Q: A proline stands in a loop of the target, a CHRD domain-containing protein, with a lysine next door and histidines on the nearby strands. Facing it is a 92-residue helical minibinder.

The target is: MVFAADSGSAKLNPQNNSGESGTATLTKAGDNQTKVVLDVKGGPSGVSQPVHIHKGSCDKLDPKPTYPLSPLVNGKSETTVNASLDSLEKGGYAINGHKSAQEASTYVFCGPIGSM

The starting binder is: MFEEAEKALDNAKTLKDLIKVFEKFYKEVMKDEKNPEIIAAMNAFKKYTKEVANLLKEGKVKTKEQREKLFRKHLEPLYVAVEFVRNKMAQQ

How are its variants judged?

A: Every structure and outcome here is computed rather than measured, by comparing predicted interfaces. Each round mutates the baseline, the best binder so far.

Q: Rate Glu83Thr, in the binder's fourth helix: helps, hurts, or neutral?

A: It hurts predicted binding, so Glu83 stays. Glutamate hydrogen-bonds to target His52, whereas threonine only grazes target Pro68 and is probably too short to reach the histidine.

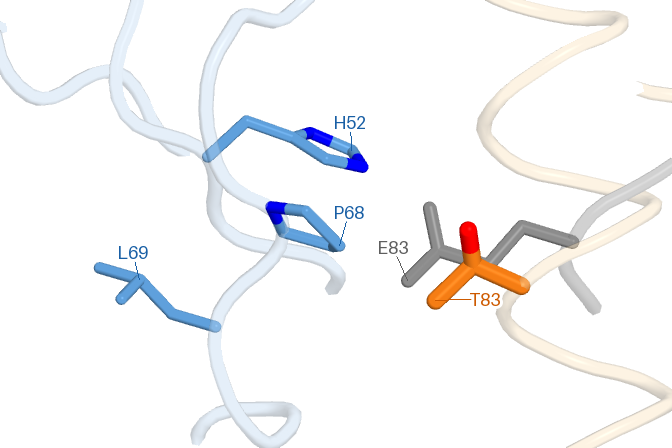
Glu83Thr, with the old side chain gray, the new one orange, and target His52, Pro68 and Leu69 blue. Throughout, dashed lines are the polar contacts of just the one model drawn; the description keeps to bonds found in a majority of the models.

Q: Suppose Pro77Thr goes into the same helix. What happens to binding?

A: Predicted binding increases greatly, and this becomes the baseline. Both residues rest against target Ala104 and Ser105, and binder Phe45 loses its contact with that alanine, so contacts don't explain the gain. Proline lacks a backbone amide hydrogen, and replacing it may let the helix form more regularly.

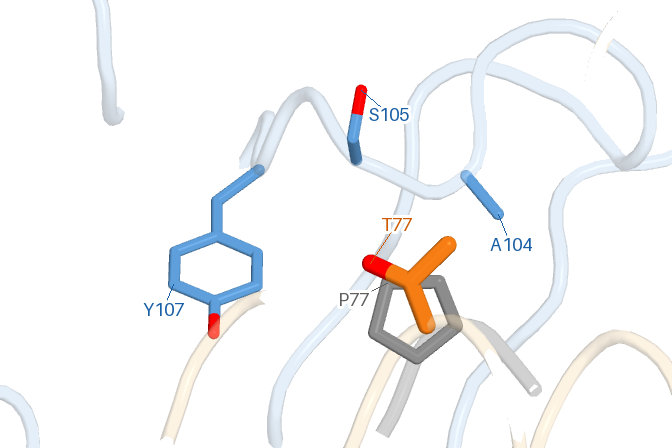
Pro77Thr beside target Ala104, Ser105 and Tyr107.

Q: Would a Tyr79Phe + Glu83Asp variant lose grip on the target?

A: Yes, its modelled grip loosens sharply, and the baseline stands. Without its hydroxyl, residue 79 keeps target Lys64 and Pro65 but leaves Pro63. The shorter Asp83 gives up the hydrogen bond to target His52. Either change could be responsible, and new bonds from binder Arg72 and Lys73 to the target backbone don't compensate.

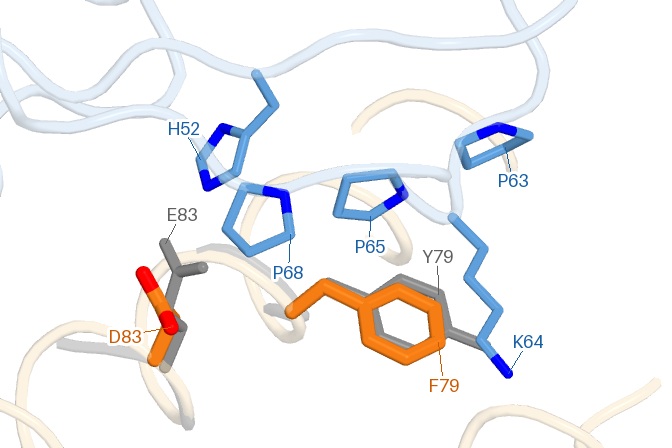
Tyr79Phe + Glu83Asp with target His52, Pro63, Lys64 and Pro65.

Q: Weaker or stronger: the binder with Glu76Ala?

A: Neither, by prediction, so it isn't adopted. Glu76, midway along the fourth helix, hydrogen-bonds to target His54, Asn96, His98 and Tyr107, while alanine merely touches target Pro63. Perhaps those bonds only just repay the cost of removing a carboxylate from water.

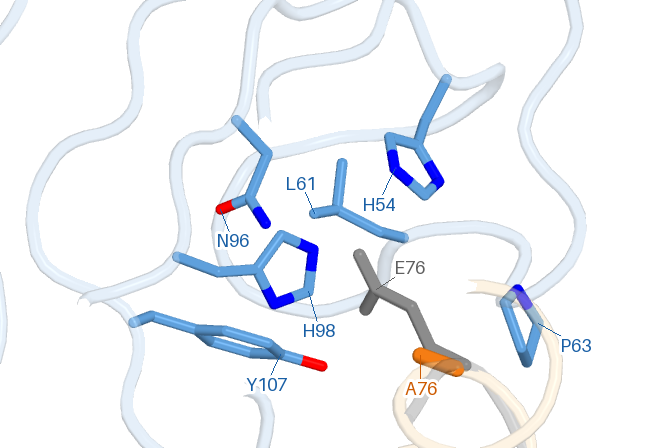
Glu76Ala among target His54, Pro63, Asn96, His98 and Tyr107.

Q: If Arg72Trp + Leu75Val were the only difference from the baseline, would binding remain the same?

A: No, it is predicted to fall steeply, and the pair is dropped. Tryptophan keeps arginine's contacts with target Lys60 and Pro63 while removing a positive charge near that lysine. Valine, like leucine, meets Pro63. The contacts leave the loss unexplained.

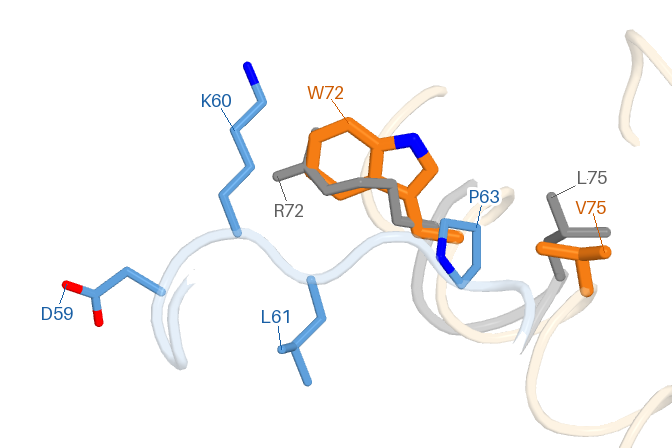
Arg72Trp + Leu75Val near target Asp59, Lys60, Leu61 and Pro63.

Q: Does Phe45Thr + Glu76Thr show enhanced affinity over the baseline?

A: Yes, predicted affinity is enhanced, and both mutations carry forward. In the third helix, residue 45 lets go of target Ala101. Thr76 trades glutamate's polar network for a hydrogen bond to the backbone of target Pro63, still lying against that residue, and binder Val80 gains target His52. A small neutral side chain may suit this spot, but neither mutation can be credited alone.

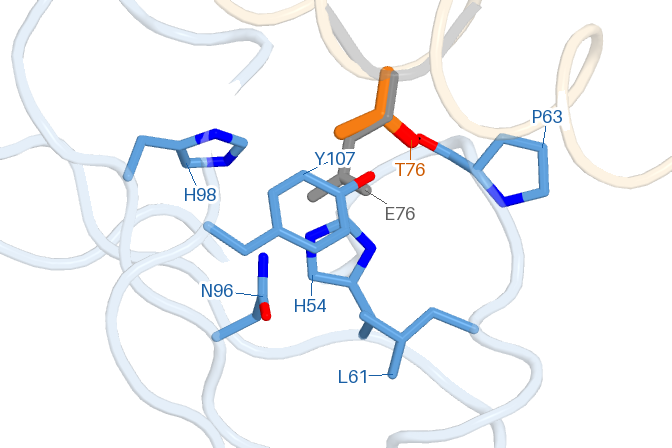
Glu76Thr with target His54, Pro63, Asn96, His98 and Tyr107.

Q: How does Val21Ile rate: helpful, harmful, or neutral?

A: Neutral in the prediction, so valine remains. This second-helix position has no consistent contact with the target, with or without the extra carbon.

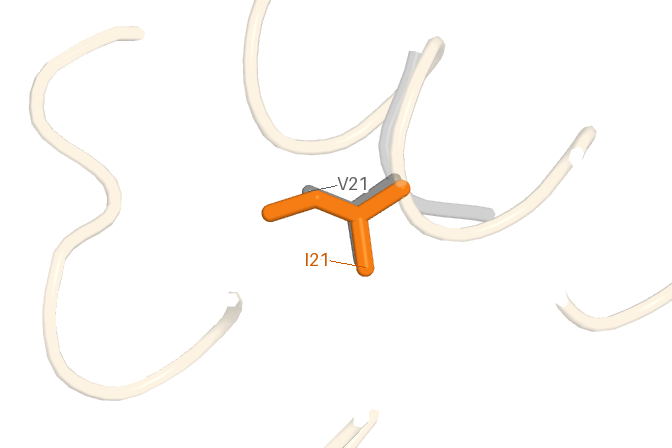
Val21Ile, with no target residue near enough to draw.

Q: What happens to binding if Arg72Tyr + Val80Ser is introduced?

A: Computed binding drops heavily, and the baseline holds. Arg72 lies against target Lys60 and Pro63, and Val80 nestles among target Pro50, His52, His98 and Ala104. The variant can't be placed reliably, so its contacts are unknown. Polar serine may fill valine's niche poorly, though tyrosine could also contribute.

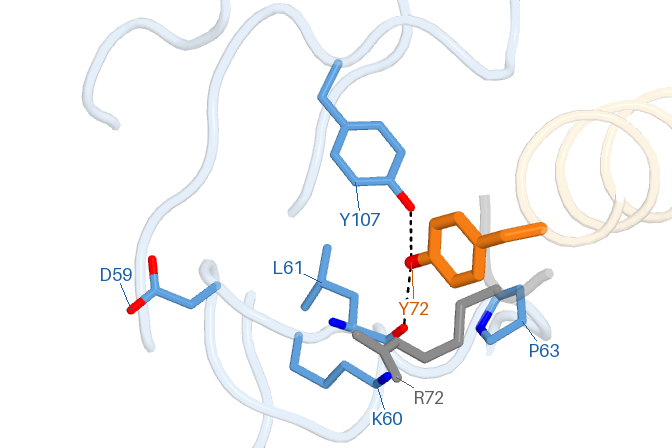
Arg72Tyr with target Asp59, Lys60, Leu61, Pro63 and Tyr107.

Q: Would Ala41Ile loosen the binder's grip?

A: No, the expected grip is about the same, and alanine stays. From the third helix, alanine skims target Ala101 and Gln102, while isoleucine settles against them. More nonpolar contact with this loop apparently adds little.

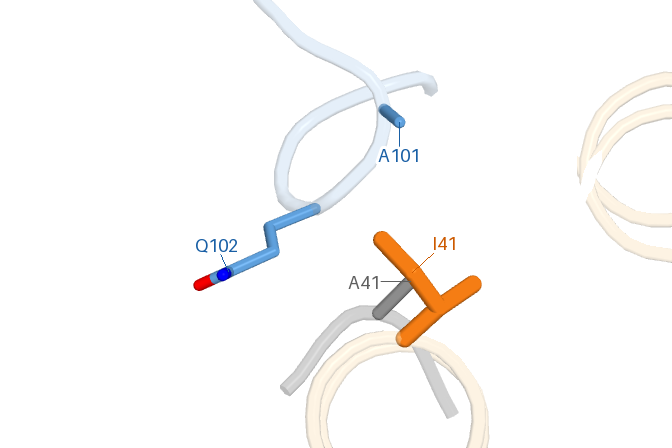
Ala41Ile beside target Ala101 and Gln102.

Q: Is the binder weaker or stronger with Thr76Ser?

A: Neither, as modelled, so threonine is retained. Serine still touches target Pro63 but loses the backbone hydrogen bond, suggesting that bond is dispensable. Elsewhere, binder Asp10 gains packing against target Lys64, and binder Val80 slips off target His52.

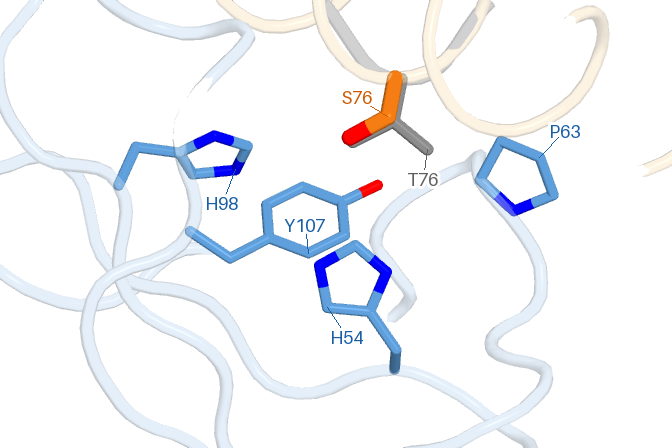
Thr76Ser near target His54, Pro63, His98 and Tyr107.

Q: With Glu37Gln as the only change, would binding remain the same?

A: Yes, it is predicted to stay about level, and the baseline is unchanged. Either side chain only brushes target Gln102 from the third helix, so the charge seems to matter little.

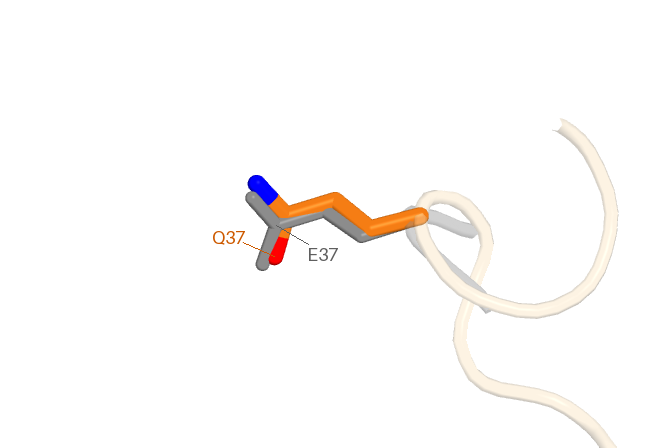
Glu37Gln, with no target residue within drawing range.

Q: Does Glu83Gln improve affinity over the baseline?

A: No, predicted affinity is greatly diminished, so glutamate stays. Glutamine still hydrogen-bonds to target His52 but no longer packs against it, and binder Thr77 loses target Ala104 and Ser105. Since the two side chains are similar in size, the negative charge probably matters.

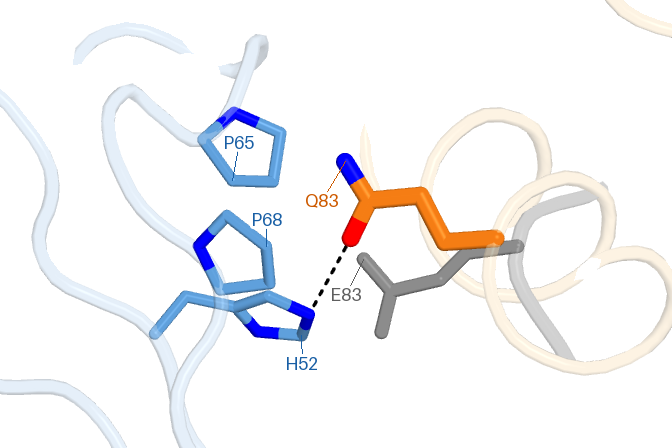
Glu83Gln with target His52, Pro65 and Pro68.

Q: Rate Tyr48Ile + Arg72Glu: helps, hurts, or neutral?

A: It hurts badly in the prediction and is set aside. Glu72 turns a like-charge encounter with target Lys60 into a salt bridge. However, third-helix Tyr48 leans on target Ser105, whereas isoleucine scarcely reaches target Gln102. Binder Thr77 also loses target Ala104 and Ser105, and binder Tyr79 loses target Pro63. The lost packing may outweigh the new charge pair.

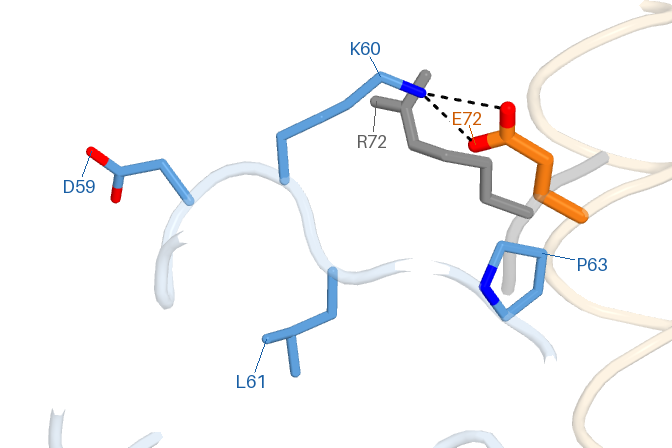
Arg72Glu near target Asp59, Lys60, Leu61 and Pro63.

Q: Say Val80Ile + Glu83Asp goes in. What happens to binding?

A: Modelled binding decreases greatly, so neither is kept. Isoleucine touches the same target residues as valine. Aspartate hydrogen-bonds to target His52 but loses glutamate's packing there. Crowding at 80 or short reach at 83 could be the cause, and the pair doesn't separate them.

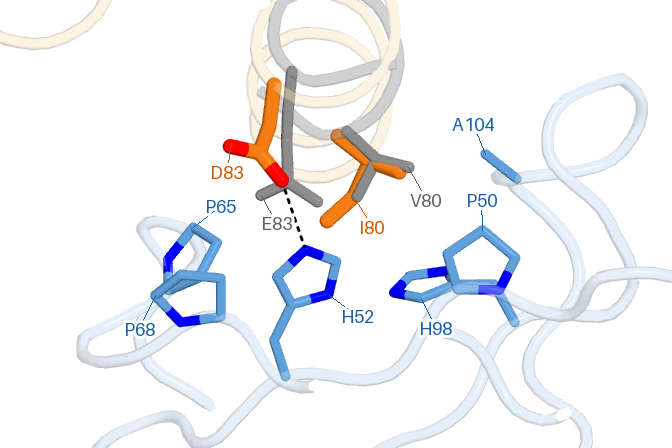
Val80Ile + Glu83Asp with target Pro50, His52, His98 and Ala104.

Q: If Asp10Leu + Tyr79Ile were made, would it lose grip?

A: Yes, its predicted grip loosens a great deal, and the baseline stays. In the first helix, leucine replaces aspartate's salt bridge to target Lys64 with packing and a hydrogen bond from its own backbone. Ile79 keeps target Lys64 and Pro65 but loses Pro63. This loop may prefer the acid, the tyrosine, or both.

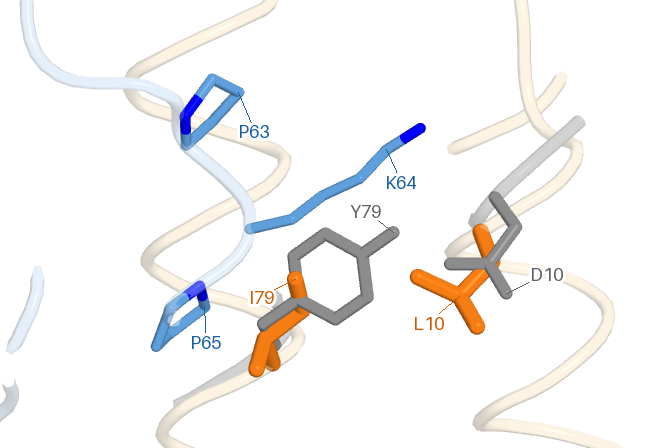
Asp10Leu + Tyr79Ile beside target Pro63, Lys64 and Pro65.

Q: Weaker or stronger: the binder with Lys73Ile + Leu75Ala?

A: Stronger, by prediction, and this fourth-helix pair joins the baseline. Lysine hardly meets target Ser105 and Tyr107, whereas isoleucine sits against both, plausibly giving the aromatic ring a nonpolar partner. Alanine preserves leucine's contact with target Pro63. Binder Arg72 leaves that proline and its charge moves away from target Lys60, while binder Asp10 gains packing against target Lys64. The gain belongs to the pair.

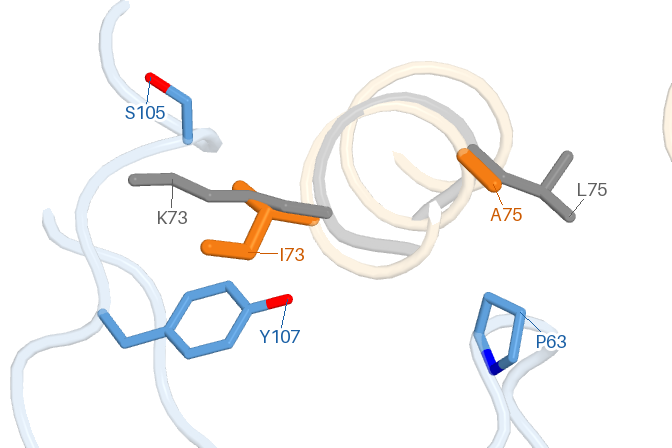
Lys73Ile + Leu75Ala with target Pro63, Ser105 and Tyr107.

Q: Which variant ranks highest overall?

A: The one carrying Phe45Thr + Lys73Ile + Leu75Ala + Glu76Thr + Pro77Thr. It is predicted to bind far better than the start, with a confidently modelled interface.

Its sequence is: MFEEAEKALDNAKTLKDLIKVFEKFYKEVMKDEKNPEIIAAMNATKKYTKEVANLLKEGKVKTKEQREKLFRIHATTLYVAVEFVRNKMAQQ

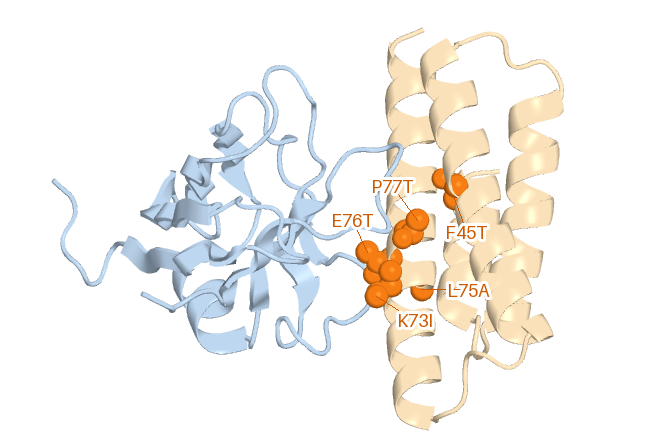
The whole final complex, with the target pale blue, the binder pale orange, and side chains differing from the start as orange spheres.

Q: What does this target want from a binder?

A: The predictions favor an interface carried by the fourth helix. They prefer glutamate at 83 against target His52, and threonine over proline at 77 against target Ala104 and Ser105. Position 76 can be small and neutral beside target Pro63.

Less certainly, because the evidence comes from paired mutations, they favor valine at 80 among the target's histidines, tyrosine at 79 along its Pro63 loop, and aspartate at 10 opposite its Lys64. The same caution covers isoleucine at 73 with alanine at 75, and keeping Tyr48 and Arg72.

The changes at binder positions 21, 37 and 41 offer no clear predicted gain. What the predictions discourage is shortening or neutralizing Glu83, leaving proline at 77, and assuming that an extra hydrogen bond or salt bridge means a tighter fit.